# Side-chain requirements for a minibinder against a carboxymuconolactone decarboxylase-like protein

The target, a carboxymuconolactone decarboxylase-like domain-containing protein from Alteromonadales, has the sequence: MSTRIDQNDVYRLAPRILKNLTGLSEQSSASPFGASLIGLIRLRVSQINGCAFCMHMHAAELRAEGELQERLDILATWREVPDAFSAAEQSALHWAETLTTVTDGVTDADFAVVSDVFDKQAIVELTTIILEINSWNRISIGFGFVPEMTHQ

The starting design, an 85-residue minibinder, has the sequence: DRLEALEEFMDDFERAARRNPQFAFQVAYILRSFVKNGGTPDDLEEFYDALYDAFFDDDDPDSSIVTLFDKLADFLYEQFGIDVR

The site is mostly helical. Target Leu18, Phe53, Met57 and Trp136 offer nonpolar surface, Gln7, Asn8 and Tyr11 supply polar groups, and Arg12, Lys19 and Glu148 add charge. The binder meets it mainly with its second and third helices. All structures and binding effects described here are computed, not measured. Each candidate is compared with the parent, the best design up to that point, and mutations always refer to the binder.

1. The first candidate combines Q22L and F23D in helix 2. Binder Gln22 packs against target Met57, His58 and Trp136 and hydrogen-bonds to His58, while binder Phe23 rests on target Leu18. The result is a far poorer predicted binder, with no reliable placement on the target. A carboxylate beside a leucine is plausibly costly, but the two mutations cannot be separated here.

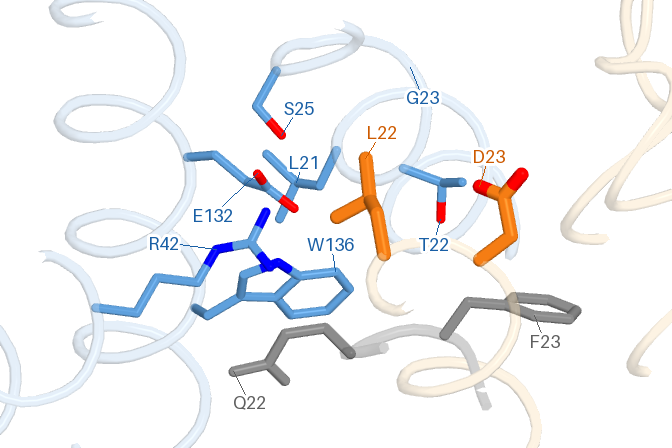
Q22L and F23D overlaid on the parent's pose near target Thr22, Arg42 and Trp136, with old side chains gray, new ones orange and target residues blue. Dashes in these pictures mark polar contacts in a single prediction; only those that persist from model to model count as bonds in the text.

2. Q22L is now paired with E46D, which shortens a helix 3 glutamate lying against target Arg12. This candidate is a poorer predicted binder. Binder Leu22 touches target Arg42, His58 and Trp136 but gives up Met57 and the hydrogen bond, and binder Asp46 only grazes Arg12. Binder Phe25 also leaves target Phe53, and binder Gln26 loses its bond to target Tyr11, suggesting that helix 2 sits less well.

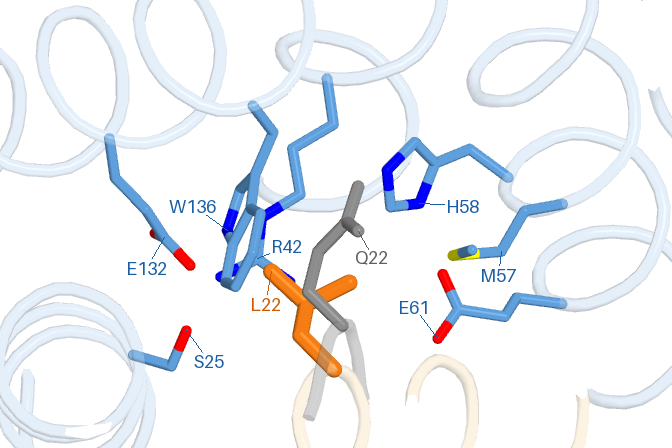
Q22L among target Arg42, Met57, His58 and Trp136.

3. R18K alters a binder loop arginine that forms a salt bridge with target Glu65. The candidate is about as good a predicted binder as the parent, which stays. Lys18 finds no lasting contact, and binder Gln22 loses its bond to target His58, so neither interaction appears essential.

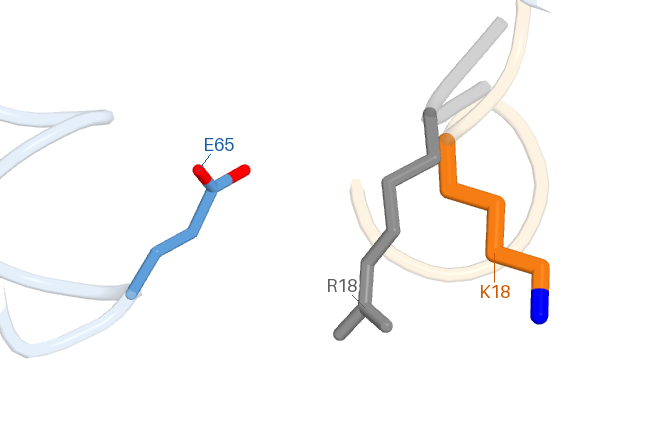
R18K beside target Glu65.

4. F23L and I30P change the binder residues that cover target Leu18 and target Gln7 and Asn8, respectively. Together they give a far poorer predicted binder that has no dependable pose. Proline lacks a backbone amide hydrogen and may distort helix 2, although the smaller side chain at position 23 could also contribute.

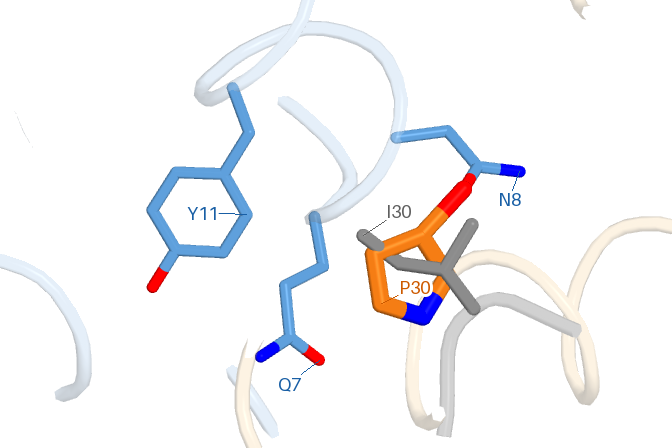
I30P near target Gln7, Asn8 and Tyr11.

5. V27E replaces a helix 2 valine that has no persistent target contact. The candidate is a much poorer predicted binder and cannot be docked with confidence. Lost contacts do not explain this. The position lies near target Leu18, Leu21 and Trp136, where a charge would probably be stripped of water without finding a partner.

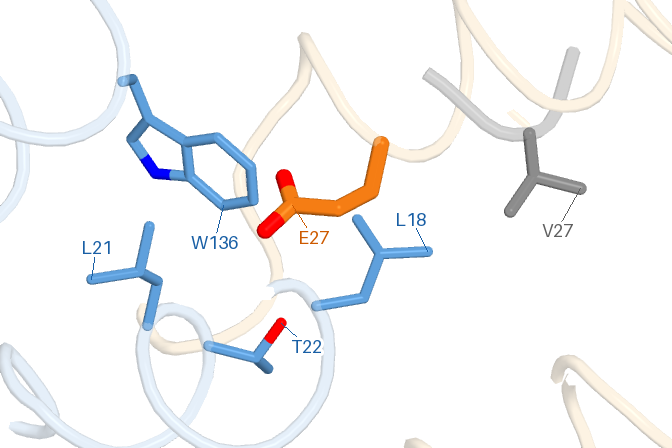
V27E overlaid on the parent's pose near target Leu18, Leu21, Thr22 and Trp136.

6. R18E reverses the charge of the binder arginine paired with target Glu65. This is neither a better nor a poorer predicted binder, and the parent is kept. Glu18 makes no stable target contact. Since both lysine and glutamate are tolerated, the original salt bridge seems to be worth little, as is common for exposed ion pairs.

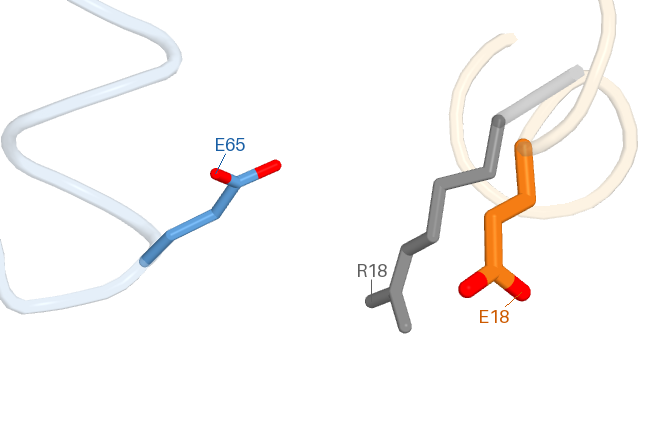
R18E beside target Glu65.

7. F55A removes the helix 3 ring that lies against target Leu18 and Lys19. What remains is a far poorer predicted binder, lacking a well-defined pose. A methyl group presumably cannot cover the leucine and the aliphatic stem of the lysine as the ring does.

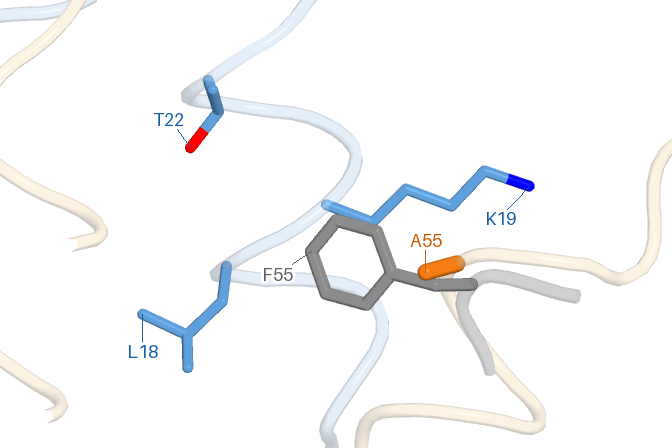
F55A near target Leu18, Lys19 and Thr22.

8. Y29S shrinks a helix 2 tyrosine that contacts target Phe53 and Glu148. The candidate is a better predicted binder and becomes the parent. Binder Ser29 still touches Phe53 and now hydrogen-bonds to target Gln7, while binder Phe47 gains contact with target Asn8. The short side chain may let the binder settle closer while supplying a well-placed hydroxyl.

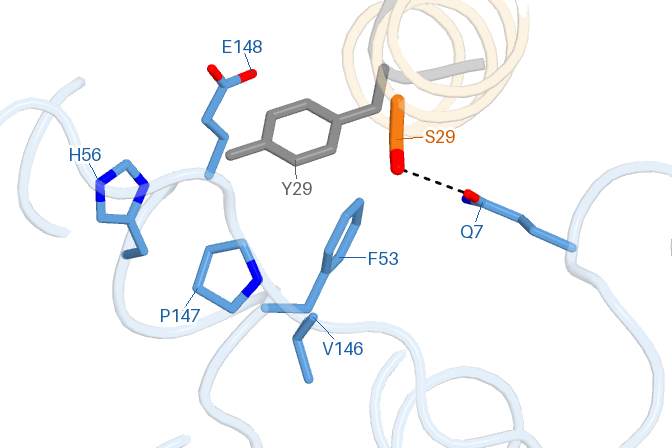
Y29S among target Gln7, Phe53 and Glu148.

9. F55T substitutes a small, branched, polar residue for the binder ring, which in this parent touches target Leu18, Lys19 and Thr22. A far poorer predicted binder results, again with no trustworthy pose. Threonine and alanine fare alike, which points to a need for substantial nonpolar bulk.

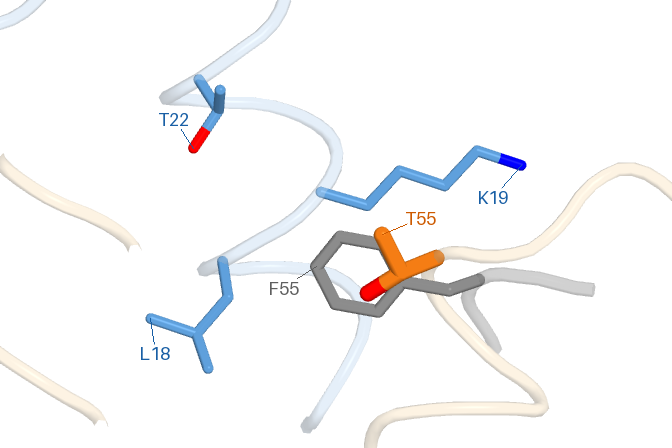
F55T near target Leu18, Lys19 and Thr22.

10. N20S and F25Y are made together. Binder Asn20, in a loop, contacts target Thr22 and Glu26, and binder Phe25 packs against target Phe53 and Met57. The pair yields a better predicted binder, and both mutations are carried forward. Tyr25 keeps the ring's packing and adds hydrogen bonds to target His56 and the backbone of Phe53, whereas Ser20 only brushes target Thr22, Ser25 and Glu26. The added hydroxyl on the ring is an attractive explanation, but neither mutation is tested alone.

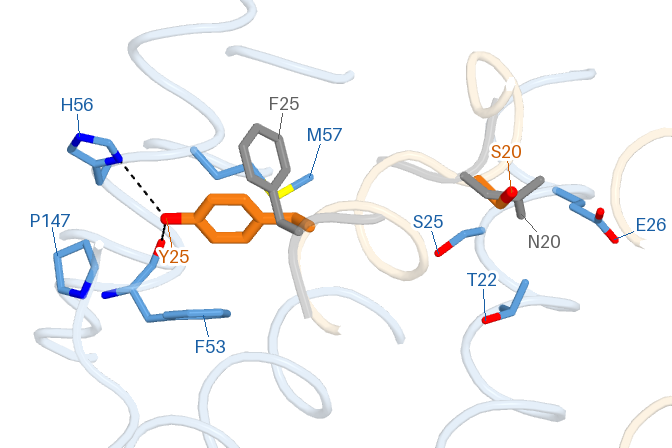
F25Y and N20S with target Thr22, Glu26, Phe53, His56 and Met57.

11. A54L enlarges a helix 3 alanine that sits against target Pro15 and hydrogen-bonds through its backbone to target Lys19. The candidate is a poorer predicted binder. Leu54 reaches target Pro15, Arg16 and Lys19, but the hydrogen bond disappears, binder Ala50 leaves target Arg12 and Pro15, and binder Phe47 leaves target Asn8. The leucine appears to prop helix 3 away from the surface.

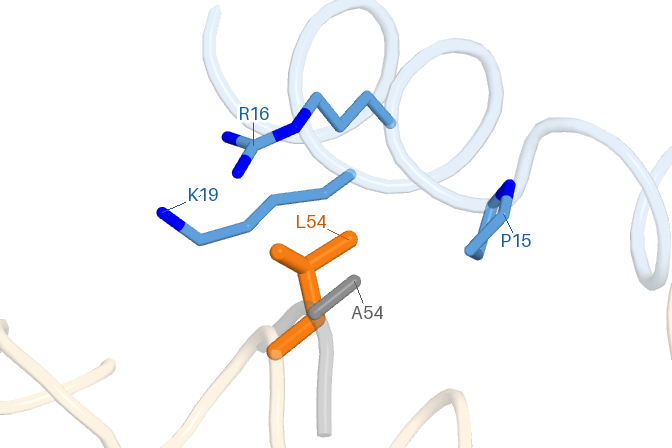
A54L near target Pro15, Arg16 and Lys19.

12. I30A trims the binder isoleucine that rests on target Gln7 and Asn8. This makes for a poorer predicted binder. Ala30 still touches both residues and even adds a backbone hydrogen bond to Gln7, so the contacts alone do not explain the decline. Isoleucine probably buries more surface.

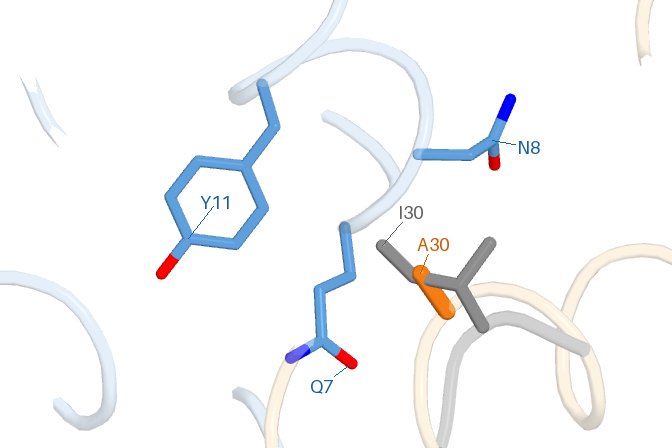
I30A near target Gln7, Asn8 and Tyr11.

13. E46D is applied alone, to a binder glutamate that now only grazes target Arg12. The candidate is an essentially equal predicted binder and is not retained. Asp46 touches Arg12 just as lightly. This tolerance suggests that Q22L caused the decline in candidate 2, although the parents differ.

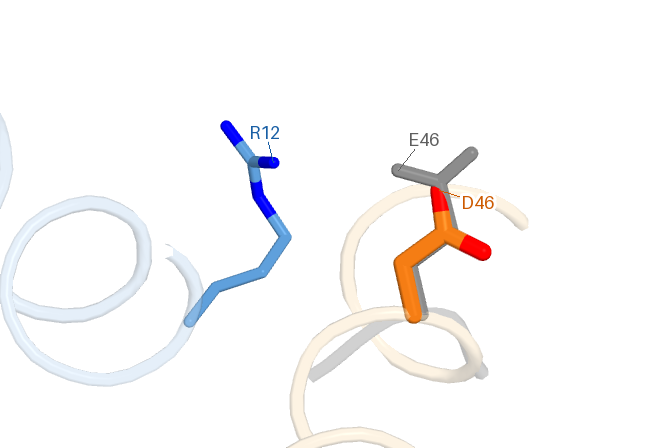
E46D beside target Arg12.

14. L51I moves the branch point of a helix 3 side chain that contacts target Pro15 and Leu18. The outcome is a better predicted binder, which takes over as parent. Ile51 contacts only Leu18, while binder Phe47 gains target Tyr11 and binder Gln26 leaves Leu18. As size and polarity are unchanged, the gain probably reflects a better fit among neighboring side chains.

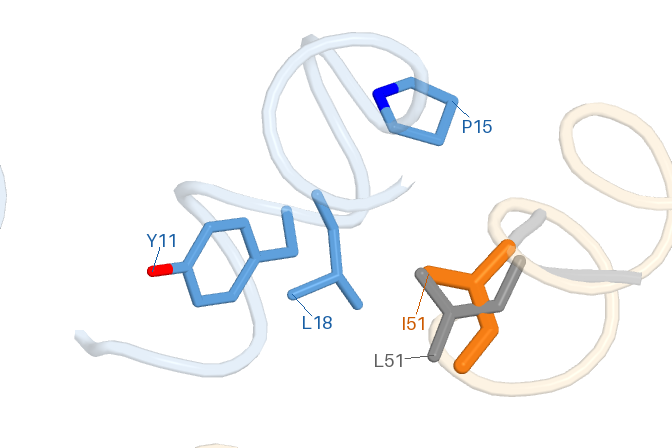
L51I near target Tyr11, Pro15 and Leu18.

15. S29V replaces the binder serine that hydrogen-bonds to target Gln7 and touches Phe53. With valine, the design is a poorer predicted binder. Val29 keeps the Phe53 contact but cannot make the hydrogen bond, and binder Ser20 loses a bond to target Glu26. A new salt bridge from binder Arg32 to target Glu148 does not compensate. Serine's advantage over both valine and tyrosine suggests that a short side chain with a hydroxyl suits this position.

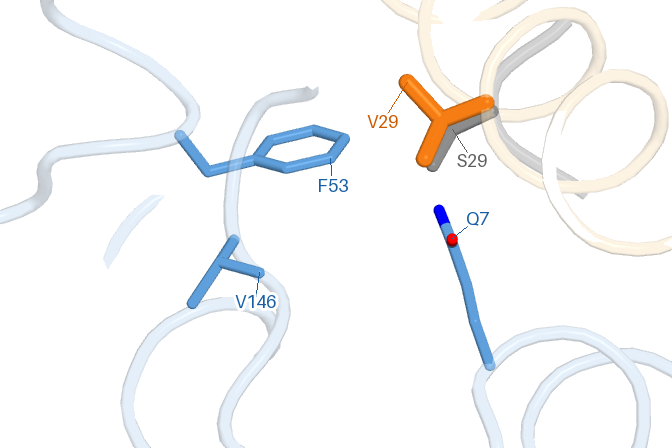
S29V near target Gln7, Phe53 and Val146.

16. P21K exchanges the proline at the start of helix 2, which contacts target Met57 and Glu61. The candidate is a comparable predicted binder, so the parent stands. Lys21 keeps Glu61 without forming a salt bridge and loses Met57, while binder Arg19 gains contact with target Glu26 and Ser29. These small changes may offset one another.

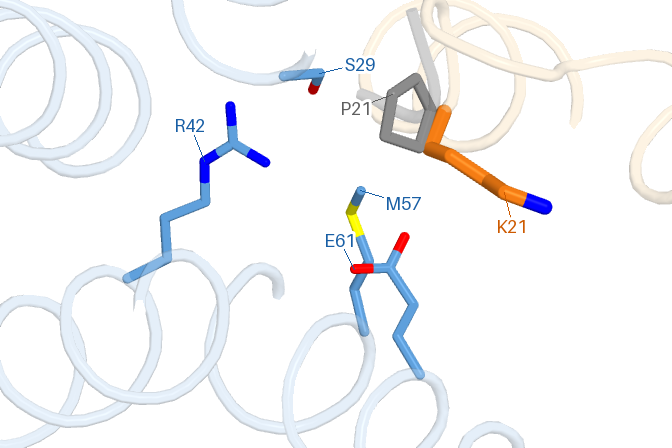
P21K near target Arg42, Met57 and Glu61.

The best design overall is candidate 14, which carries N20S, F25Y, Y29S and L51I. It is a far better predicted binder than the starting design, and its interface is modelled with confidence.

Its sequence is: DRLEALEEFMDDFERAARRSPQFAYQVASILRSFVKNGGTPDDLEEFYDAIYDAFFDDDDPDSSIVTLFDKLADFLYEQFGIDVR

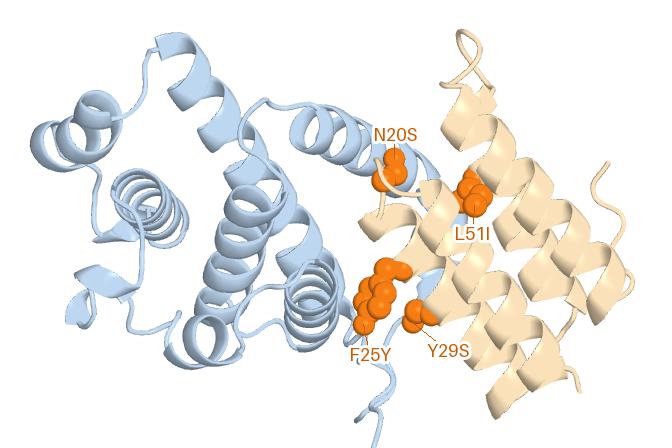
The final complex, with the target pale blue, the binder pale orange and side chains that differ from the start shown as orange spheres.

The predictions favor a binder that covers target Leu18 with nonpolar side chains: a large one at position 55, isoleucine over leucine at 51, and probably phenylalanine at 23. Along helix 2 they favor serine at 29 for its bond to target Gln7, and isoleucine over alanine at 30. Tyrosine at 25, packing on target Phe53 and Met57 and bonding to His56, is favored at least in company with serine at 20. Glutamine appears preferable to leucine at 22. Binder Gln26, though never mutated, is central in the model, bonding to target Gln7, Tyr11 and Ser140. Position 54 is best left small, so that helix 3 can lie close to target Pro15.

The predictions disfavor a small residue at 55, added bulk at 54 and an acidic residue at 27. Aspartate at 23 and proline at 30 are also suspect, though each appears only with another mutation. The substitutions tried at the peripheral positions 18, 21 and 46 make little difference, so this target seems to reward close fit and well-placed hydrogen bonds more than charge pairing at the rim.